# A nanobody against a UPF0175 family protein

A methionine sits on a helix of this target, a UPF0175 family protein from Chloroflexota, offering a flexible, oily side chain just before a run of acidic residues. The binder is a nanobody, numbered here sequentially along its chain. All structures and outcomes that follow are computed, and none has been measured.

Target sequence, possibly a single domain: MLNRTPEELSRDLRLYAALMLFWLGKLSSGAAAEMAGVPRVMFLDLCDEYGIPVSQITPAELRAEVTG

Starting nanobody: DVQLVESGGGLVQPGGSLRLSCAASESISSSHSYAWYRQGPGEQRELVAVISSRGNTFYADSVKGRFTISRDNAKNMVYLLMSNLRPEDTAVYYCNRYIPGPWGQGTQVTVSS

Here is the predicted structure of the unmutated complex.
Amino acid sequence: MLNRTPEELSRDLRLYAALMLFWLGKLSSGAAAEMAGVPRVMFLDLCDEYGIPVSQITPAELRAEVTG
Amino acid sequence: DVQLVESGGGLVQPGGSLRLSCAASESISSSHSYAWYRQGPGEQRELVAVISSRGNTFYADSVKGRFTISRDNAKNMVYLLMSNLRPEDTAVYYCNRYIPGPWGQGTQVTVSS
């Protein structure tokens, strides 16, 4: 962790912030994905990886990919 | 405590293709995301491609449409297929988790005529 460049650390911290704010209900999944700099479907997969509940998102919302 | 070892690098001509491999010493967790990074001469290490636990992918703009990340959990492998290679793709390529843990040795890719 400490052996990262400032740019690498900033990217990592932005993802953690996005995950936390989504978990706390402060951001939608779309807004959190934008903060993290990843597509929404990727963000939701990361939520699952970190144990953050994704059941609050509908199937239609999940199918709406944010990148092509 | 997965150890990831990169291989498949080499010297290639511009426009060529190369497939990098990332071998895990233990089973790749199906619940984890993996990524390829690269560091060119005198440059910062940059994210190249990500593959999620469910197979969704994300690419840096500089490689989108040319590179393909994939995973084979049964073989404990993550791959990077690089096509239409350019001199600016010259770098040491690293495989890691997303977000990364400790870095391995990497594998050198050199694109030169």

The methionine is the target's Met42, and its acidic neighbors are Asp45, Asp48 and Glu49. The nanobody's CDR1 and CDR2 loops face this helix, while CDR3 reaches toward the target's Leu15 and Tyr16. Each mutant is built on the best design so far and compared with it.

## R54I and Y98K

In the nanobody, Arg54 of CDR2 forms salt bridges with target Asp45 and Asp48, and Tyr98 of CDR3 rests on target Leu15 and Leu46. With isoleucine and lysine in their places, predicted affinity decreases sharply. No reliable pose emerges. Removing a charge from beside acids and adding one beside leucines could each be costly.

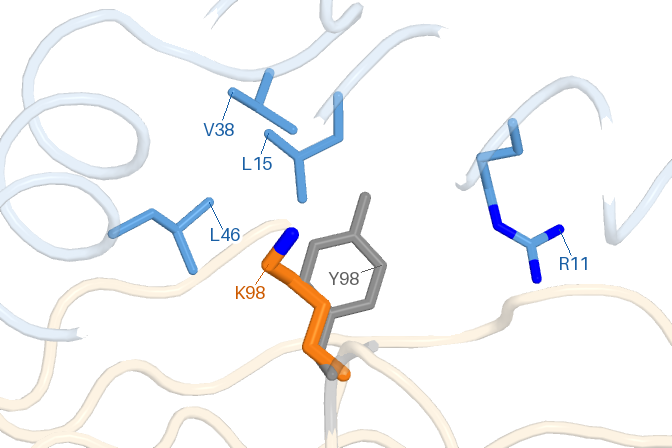
Y98K overlaid on the starting pose near target Leu15 and Leu46, with the old side chain gray, the new one orange and target residues blue. Throughout, dashed lines are the polar contacts of just the one model drawn; the text goes by what most predictions agree on, which may be fewer bonds.

## H32S

His32 in CDR1 lies against target Glu49. Serine here leaves predicted affinity essentially unchanged, and the starting design stays. Ser32 only grazes Glu49, but the nanobody's Ser53 gains hydrogen bonds to it, perhaps compensating.

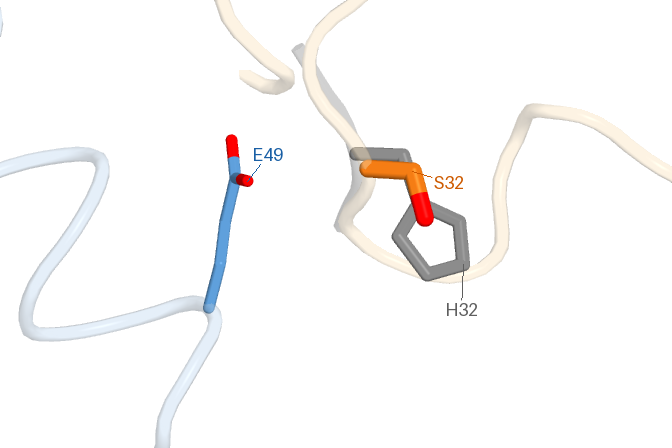
H32S beside target Glu49.

## R54T and Y98P

Threonine replaces the salt-bridging Arg54, and proline replaces Tyr98 over the target's leucines. This mutant is less likely to bind, by the model, and its placement is uncertain. The lost charge, the lost ring or a constrained CDR3 backbone could be responsible.

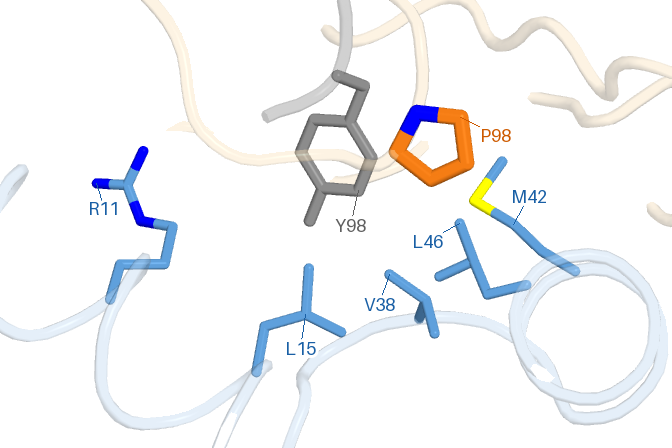
Y98P near target Leu15, Met42 and Leu46.

## I99V

Ile99 in CDR3 touches target Asp12, Leu15 and Tyr16. When it is shortened to valine, predicted affinity increases, and I99V is carried forward. Val99 keeps Asp12 and Tyr16 but gives up Leu15. Lost contact does not itself explain a gain, though the smaller branched side chain may fit more easily.

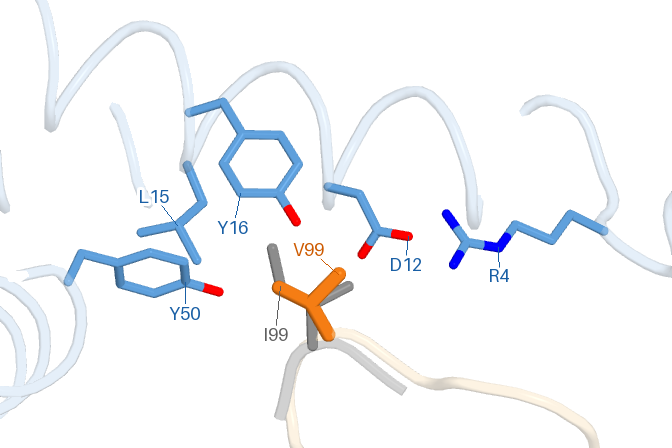
I99V among target Asp12, Leu15 and Tyr16.

## S31A and S33N

In CDR1, Ser31 only brushes target Glu49, whereas Ser33 hydrogen-bonds to it through both backbone and side chain. Alanine and asparagine, respectively, make the design much less likely to bind, by the model. There is no dependable pose, but Ser33 has more to lose and is the likelier cause.

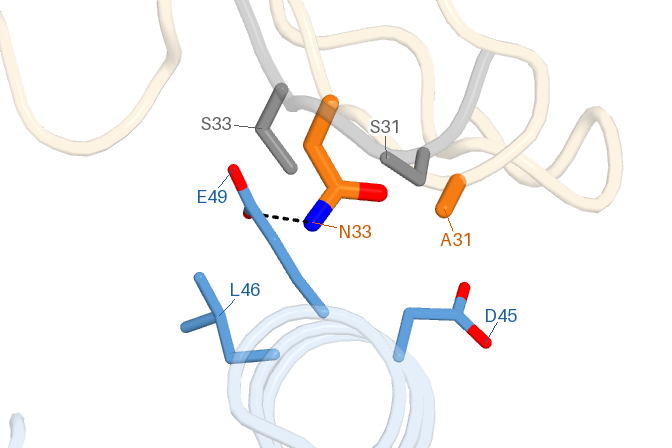
S31A and S33N near target Asp45, Leu46 and Glu49.

## S31M and S33Q

The same serines beside target Glu49 become methionine and glutamine. Predicted affinity again decreases steeply, without a settled pose. Glutamine can donate hydrogen bonds, but it may be too long to reproduce those of Ser33.

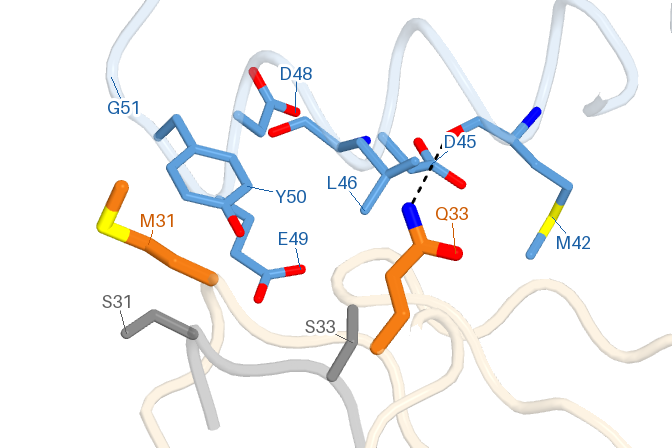
S31M and S33Q near target Asp45, Leu46 and Glu49.

## N56R

Asn56 in CDR2 touches target Val41 and hydrogen-bonds to Asp45. With arginine, predicted affinity decreases. Arg56 keeps the Val41 contact and even forms a salt bridge with Asp45, so the contacts do not explain the loss. A long side chain may crowd an acid already served by the nanobody's Ser52 and Arg54.

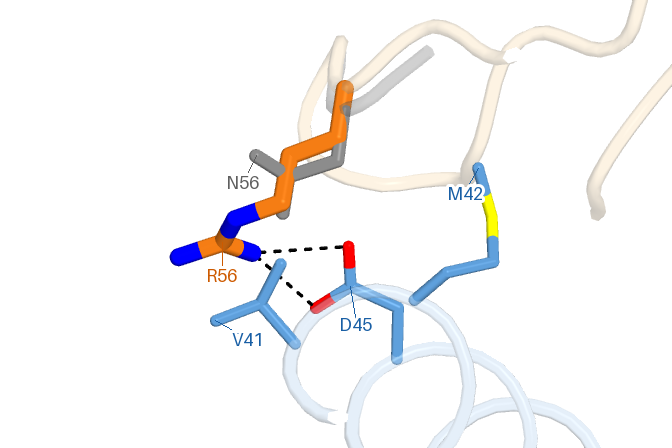
N56R beside target Val41, Met42 and Asp45.

## S52I and S53P

Ser52 in CDR2 hydrogen-bonds to target Asp45, which Ser53 scarcely reaches. Changing them to isoleucine and proline gives a mutant that is less likely to bind, by the model, and cannot be placed with confidence. Isoleucine has no hydroxyl for the acid, and proline may reshape the loop.

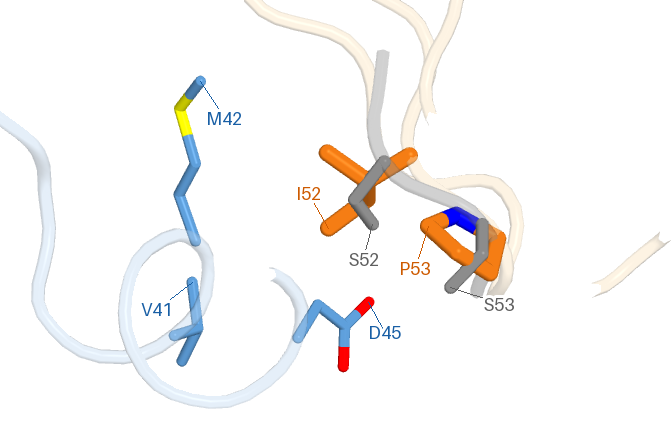
S52I and S53P near target Val41, Met42 and Asp45.

## S31D and R54E

Ser31, at the edge of target Glu49, becomes aspartate, and Arg54, paired with target Asp45 and Asp48, becomes glutamate. A large decrease in predicted affinity follows. No clear pose is found, but repulsion between the added acids and the acidic helix is a plausible cause.

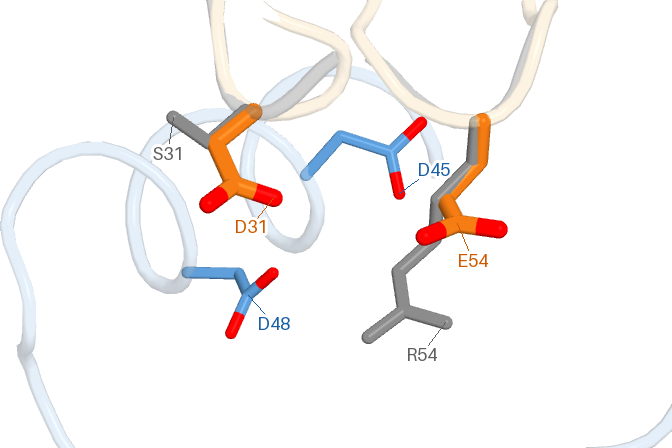
S31D and R54E with target Asp45 and Asp48.

## N56S and P100G

Asn56, which touches target Val41 and Asp45, becomes serine. Pro100 in CDR3, whose backbone hydrogen-bonds to target Arg4, becomes glycine. Predicted affinity increases, and both substitutions join I99V.

Ser56 keeps the Asp45 bond and leans on Met42 instead of Val41, while Gly100 keeps the Arg4 bond. The nanobody's Tyr98 and Trp103 now pack against target Arg11 and Arg4, respectively, although His32 loosens from Glu49 and Arg54 loses its Asp45 salt bridge. Smaller residues may let the surfaces settle together, but neither substitution can be credited alone.

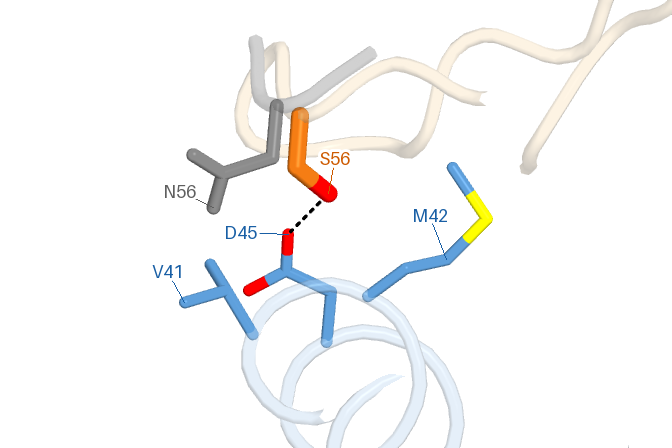
N56S beside target Val41, Met42 and Asp45.

## S33Y

Ser33, hydrogen-bonded to target Glu49, now changes on its own, to tyrosine. The mutant is far less likely to bind, by the model, and lacks a credible pose. Together with the asparagine and glutamine mutants, this suggests that the position needs a small hydrogen-bond donor.

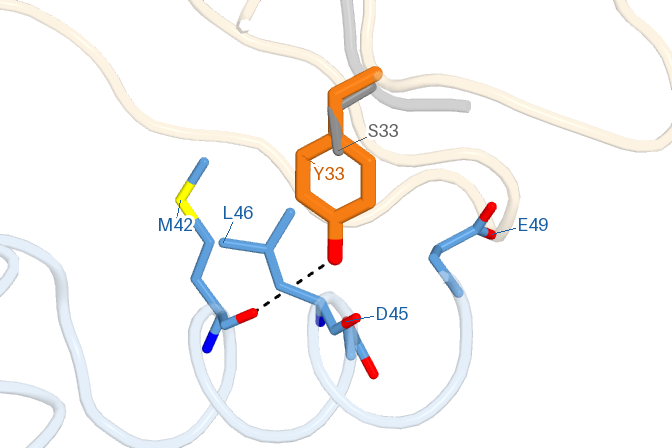
S33Y near target Asp45, Leu46 and Glu49.

## S56R and G100L

Arginine replaces Ser56, which contacts target Met42 and Asp45, and leucine replaces Gly100, bonded to target Arg4. Predicted affinity decreases greatly. Arg56 trades Met42 for Val41 and makes a salt bridge with Asp45. Leu100 meets target Asp12 and Tyr16, while the Arg4 bond passes to the nanobody's Gly101. Phe58 loses target Met42 and Tyr98 loses Arg11, suggesting that the added bulk displaces neighboring contacts.

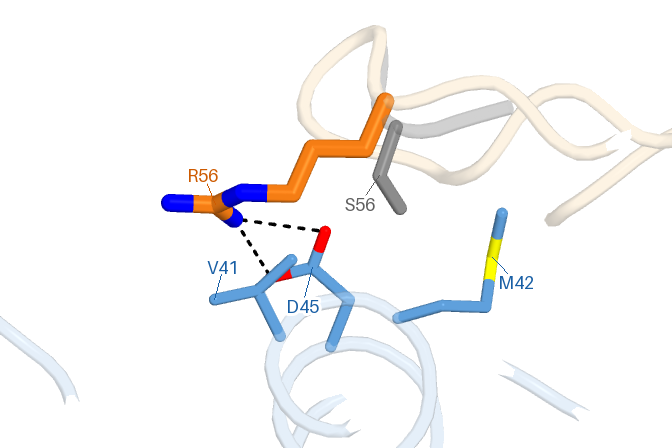
S56R beside target Val41, Met42 and Asp45.

## H32S and F58L

His32 by now has only a glancing contact with target Glu49, and Phe58 in CDR2 covers target Pro39 and Met42. With serine and leucine, the design is more likely to bind, by the model, and both are kept.

Leu58 retains these partners and adds target Val38. Framework Tyr37 gains contact with target Glu8, and the Tyr98 backbone bonds to target Arg4. Since H32S made little difference in the starting design, leucine's fit to the nonpolar patch is the likelier explanation, though it is not tested alone.

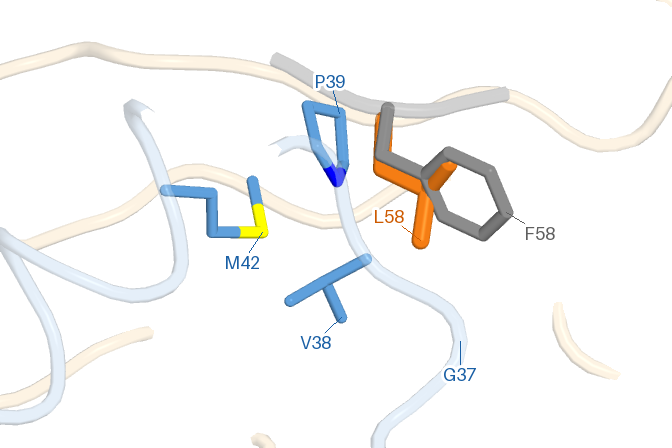
F58L against target Val38, Pro39 and Met42.

## S32G and V99I

Ser32, just within reach of target Glu49, becomes glycine, and Val99, on target Asp12 and Tyr16, returns to isoleucine. Predicted affinity decreases. Ile99 regains Leu15, Gly32 remains peripheral, and Arg54 no longer packs against target Asp48. The result agrees with the earlier preference for valine, although glycine may also loosen CDR1.

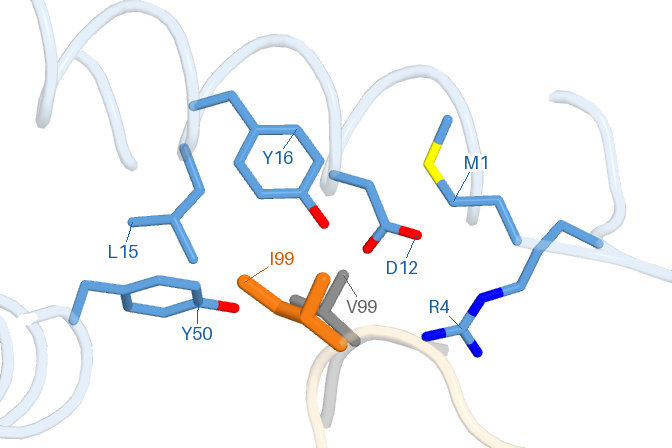
V99I among target Asp12, Leu15 and Tyr16.

## S52R and R54Y

Ser52, hydrogen-bonded to target Asp45, becomes arginine, while Arg54, in a salt bridge with target Asp48, becomes tyrosine. By the model, binding is much less likely, and no pose is trustworthy. An arginine at position 52 apparently cannot stand in for the original pair.

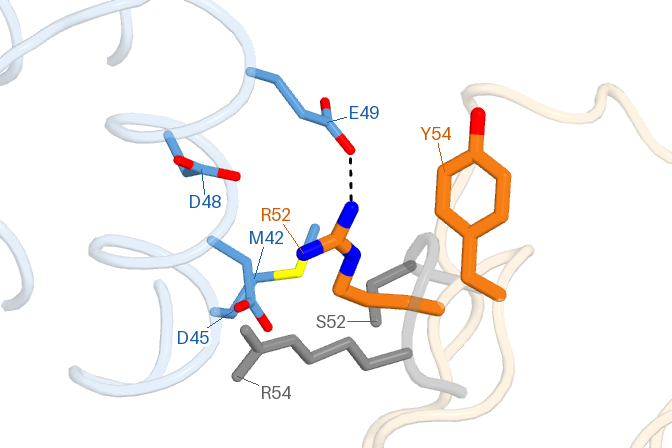
S52R and R54Y near target Asp45, Asp48 and Glu49.

## S56K and L58F

Ser56 contacts target Met42 and Asp45, and Leu58 spans target Val38, Pro39 and Met42. Lysine and phenylalanine bring a marked decrease in predicted affinity. Lys56 touches only Val41, and Phe58 misses Val38. Arg54 recovers its Asp45 salt bridge, but the nanobody's Tyr37 and Tyr98 lose their bonds to target Arg4. Larger residues here may shift the whole binder.

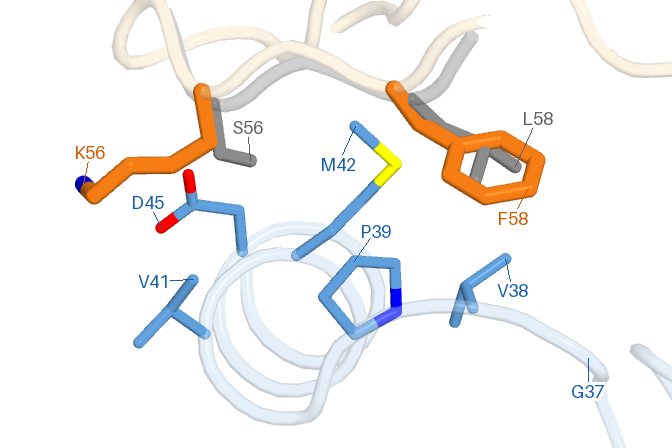
S56K and L58F near target Val38, Pro39, Val41 and Met42.

## S56N and L58Y

The same residues flanking target Met42 become asparagine and tyrosine. Here too, predicted affinity decreases substantially. Asn56 keeps the Asp45 bond but moves to Val41, and Tyr58 touches only Pro39. The same Arg4 bonds disappear, consistent with a poorer fit around the methionine being felt across the interface.

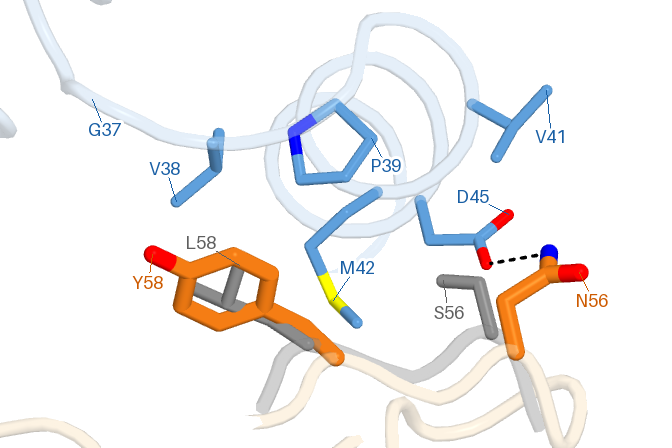
S56N and L58Y near target Pro39, Val41, Met42 and Asp45.

## V50L

Val50 in CDR2 sits against target Met42. Lengthening it to leucine makes binding less likely, by the model. Leu50 still touches Met42, but the nanobody's Leu58, Tyr98 and Tyr37 lose contacts with target Val38, Leu46 and Arg4, respectively. The extra carbon probably acts as a wedge.

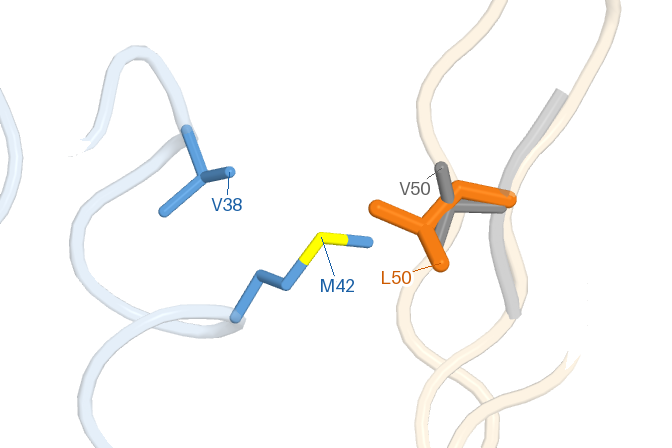
V50L beside target Val38 and Met42.

## R54Q and S56L

Glutamine replaces Arg54, the partner of target Asp48, and leucine replaces Ser56, hydrogen-bonded to target Asp45. Predicted affinity decreases by a wide margin. Gln54 only rests on Asp45, Leu56 lies on Val41 and Met42, and Ser53 loses its bonds to target Glu49. The nanobody's Arg97 gains a salt bridge with Glu49, apparently too little to offset the lost polar contacts.

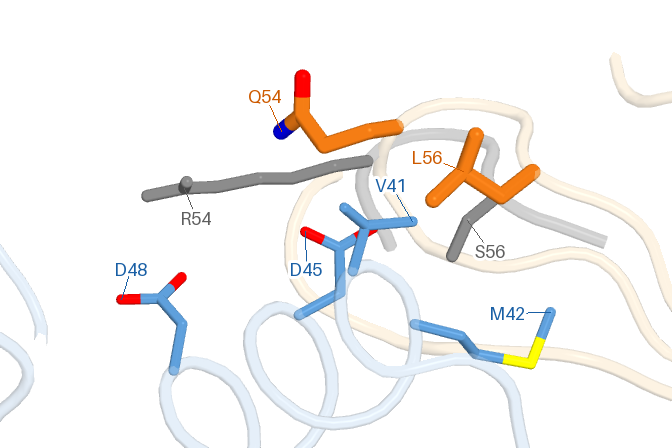
R54Q and S56L near target Val41, Met42, Asp45 and Asp48.

## What the target asks of a binder

The best design carries H32S, N56S, F58L, I99V and P100G. Its predicted affinity is far above that of the start, and its modelled interface is moderately confident.

Final nanobody: DVQLVESGGGLVQPGGSLRLSCAASESISSSSSYAWYRQGPGEQRELVAVISSRGSTLYADSVKGRFTISRDNAKNMVYLLMSNLRPEDTAVYYCNRYVGGPWGQGTQVTVSS

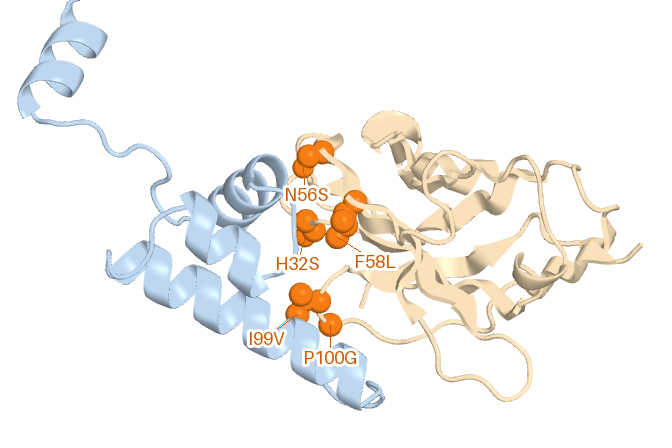
The final complex, with the target pale blue, the nanobody pale orange and the substituted side chains as orange spheres.

Along the target's acidic helix, the predictions favor short hydrogen-bond donors: Ser33 and Ser53 for Glu49, and Ser52 and Ser56 for Asp45. Arg54 supplies the charge for Asp48. Every mutant lacking it fares worse, though each carries a second substitution.

Around the target's Met42, they favor modest aliphatic side chains, Val50 and Leu58. In CDR3, they favor keeping Tyr98 over target Leu15 and Leu46, with Val99 against Tyr16 and a small Gly100 beside it. Framework Tyr37, Arg45 and Trp103, never varied, hold the target's N-terminal region.

The predictions argue against acids facing the acidic helix, long basic residues at position 56, and extra bulk at positions 33, 50, 52 and 58. Every retained substitution makes a side chain smaller, which suggests that close fit matters more here than added charge or size.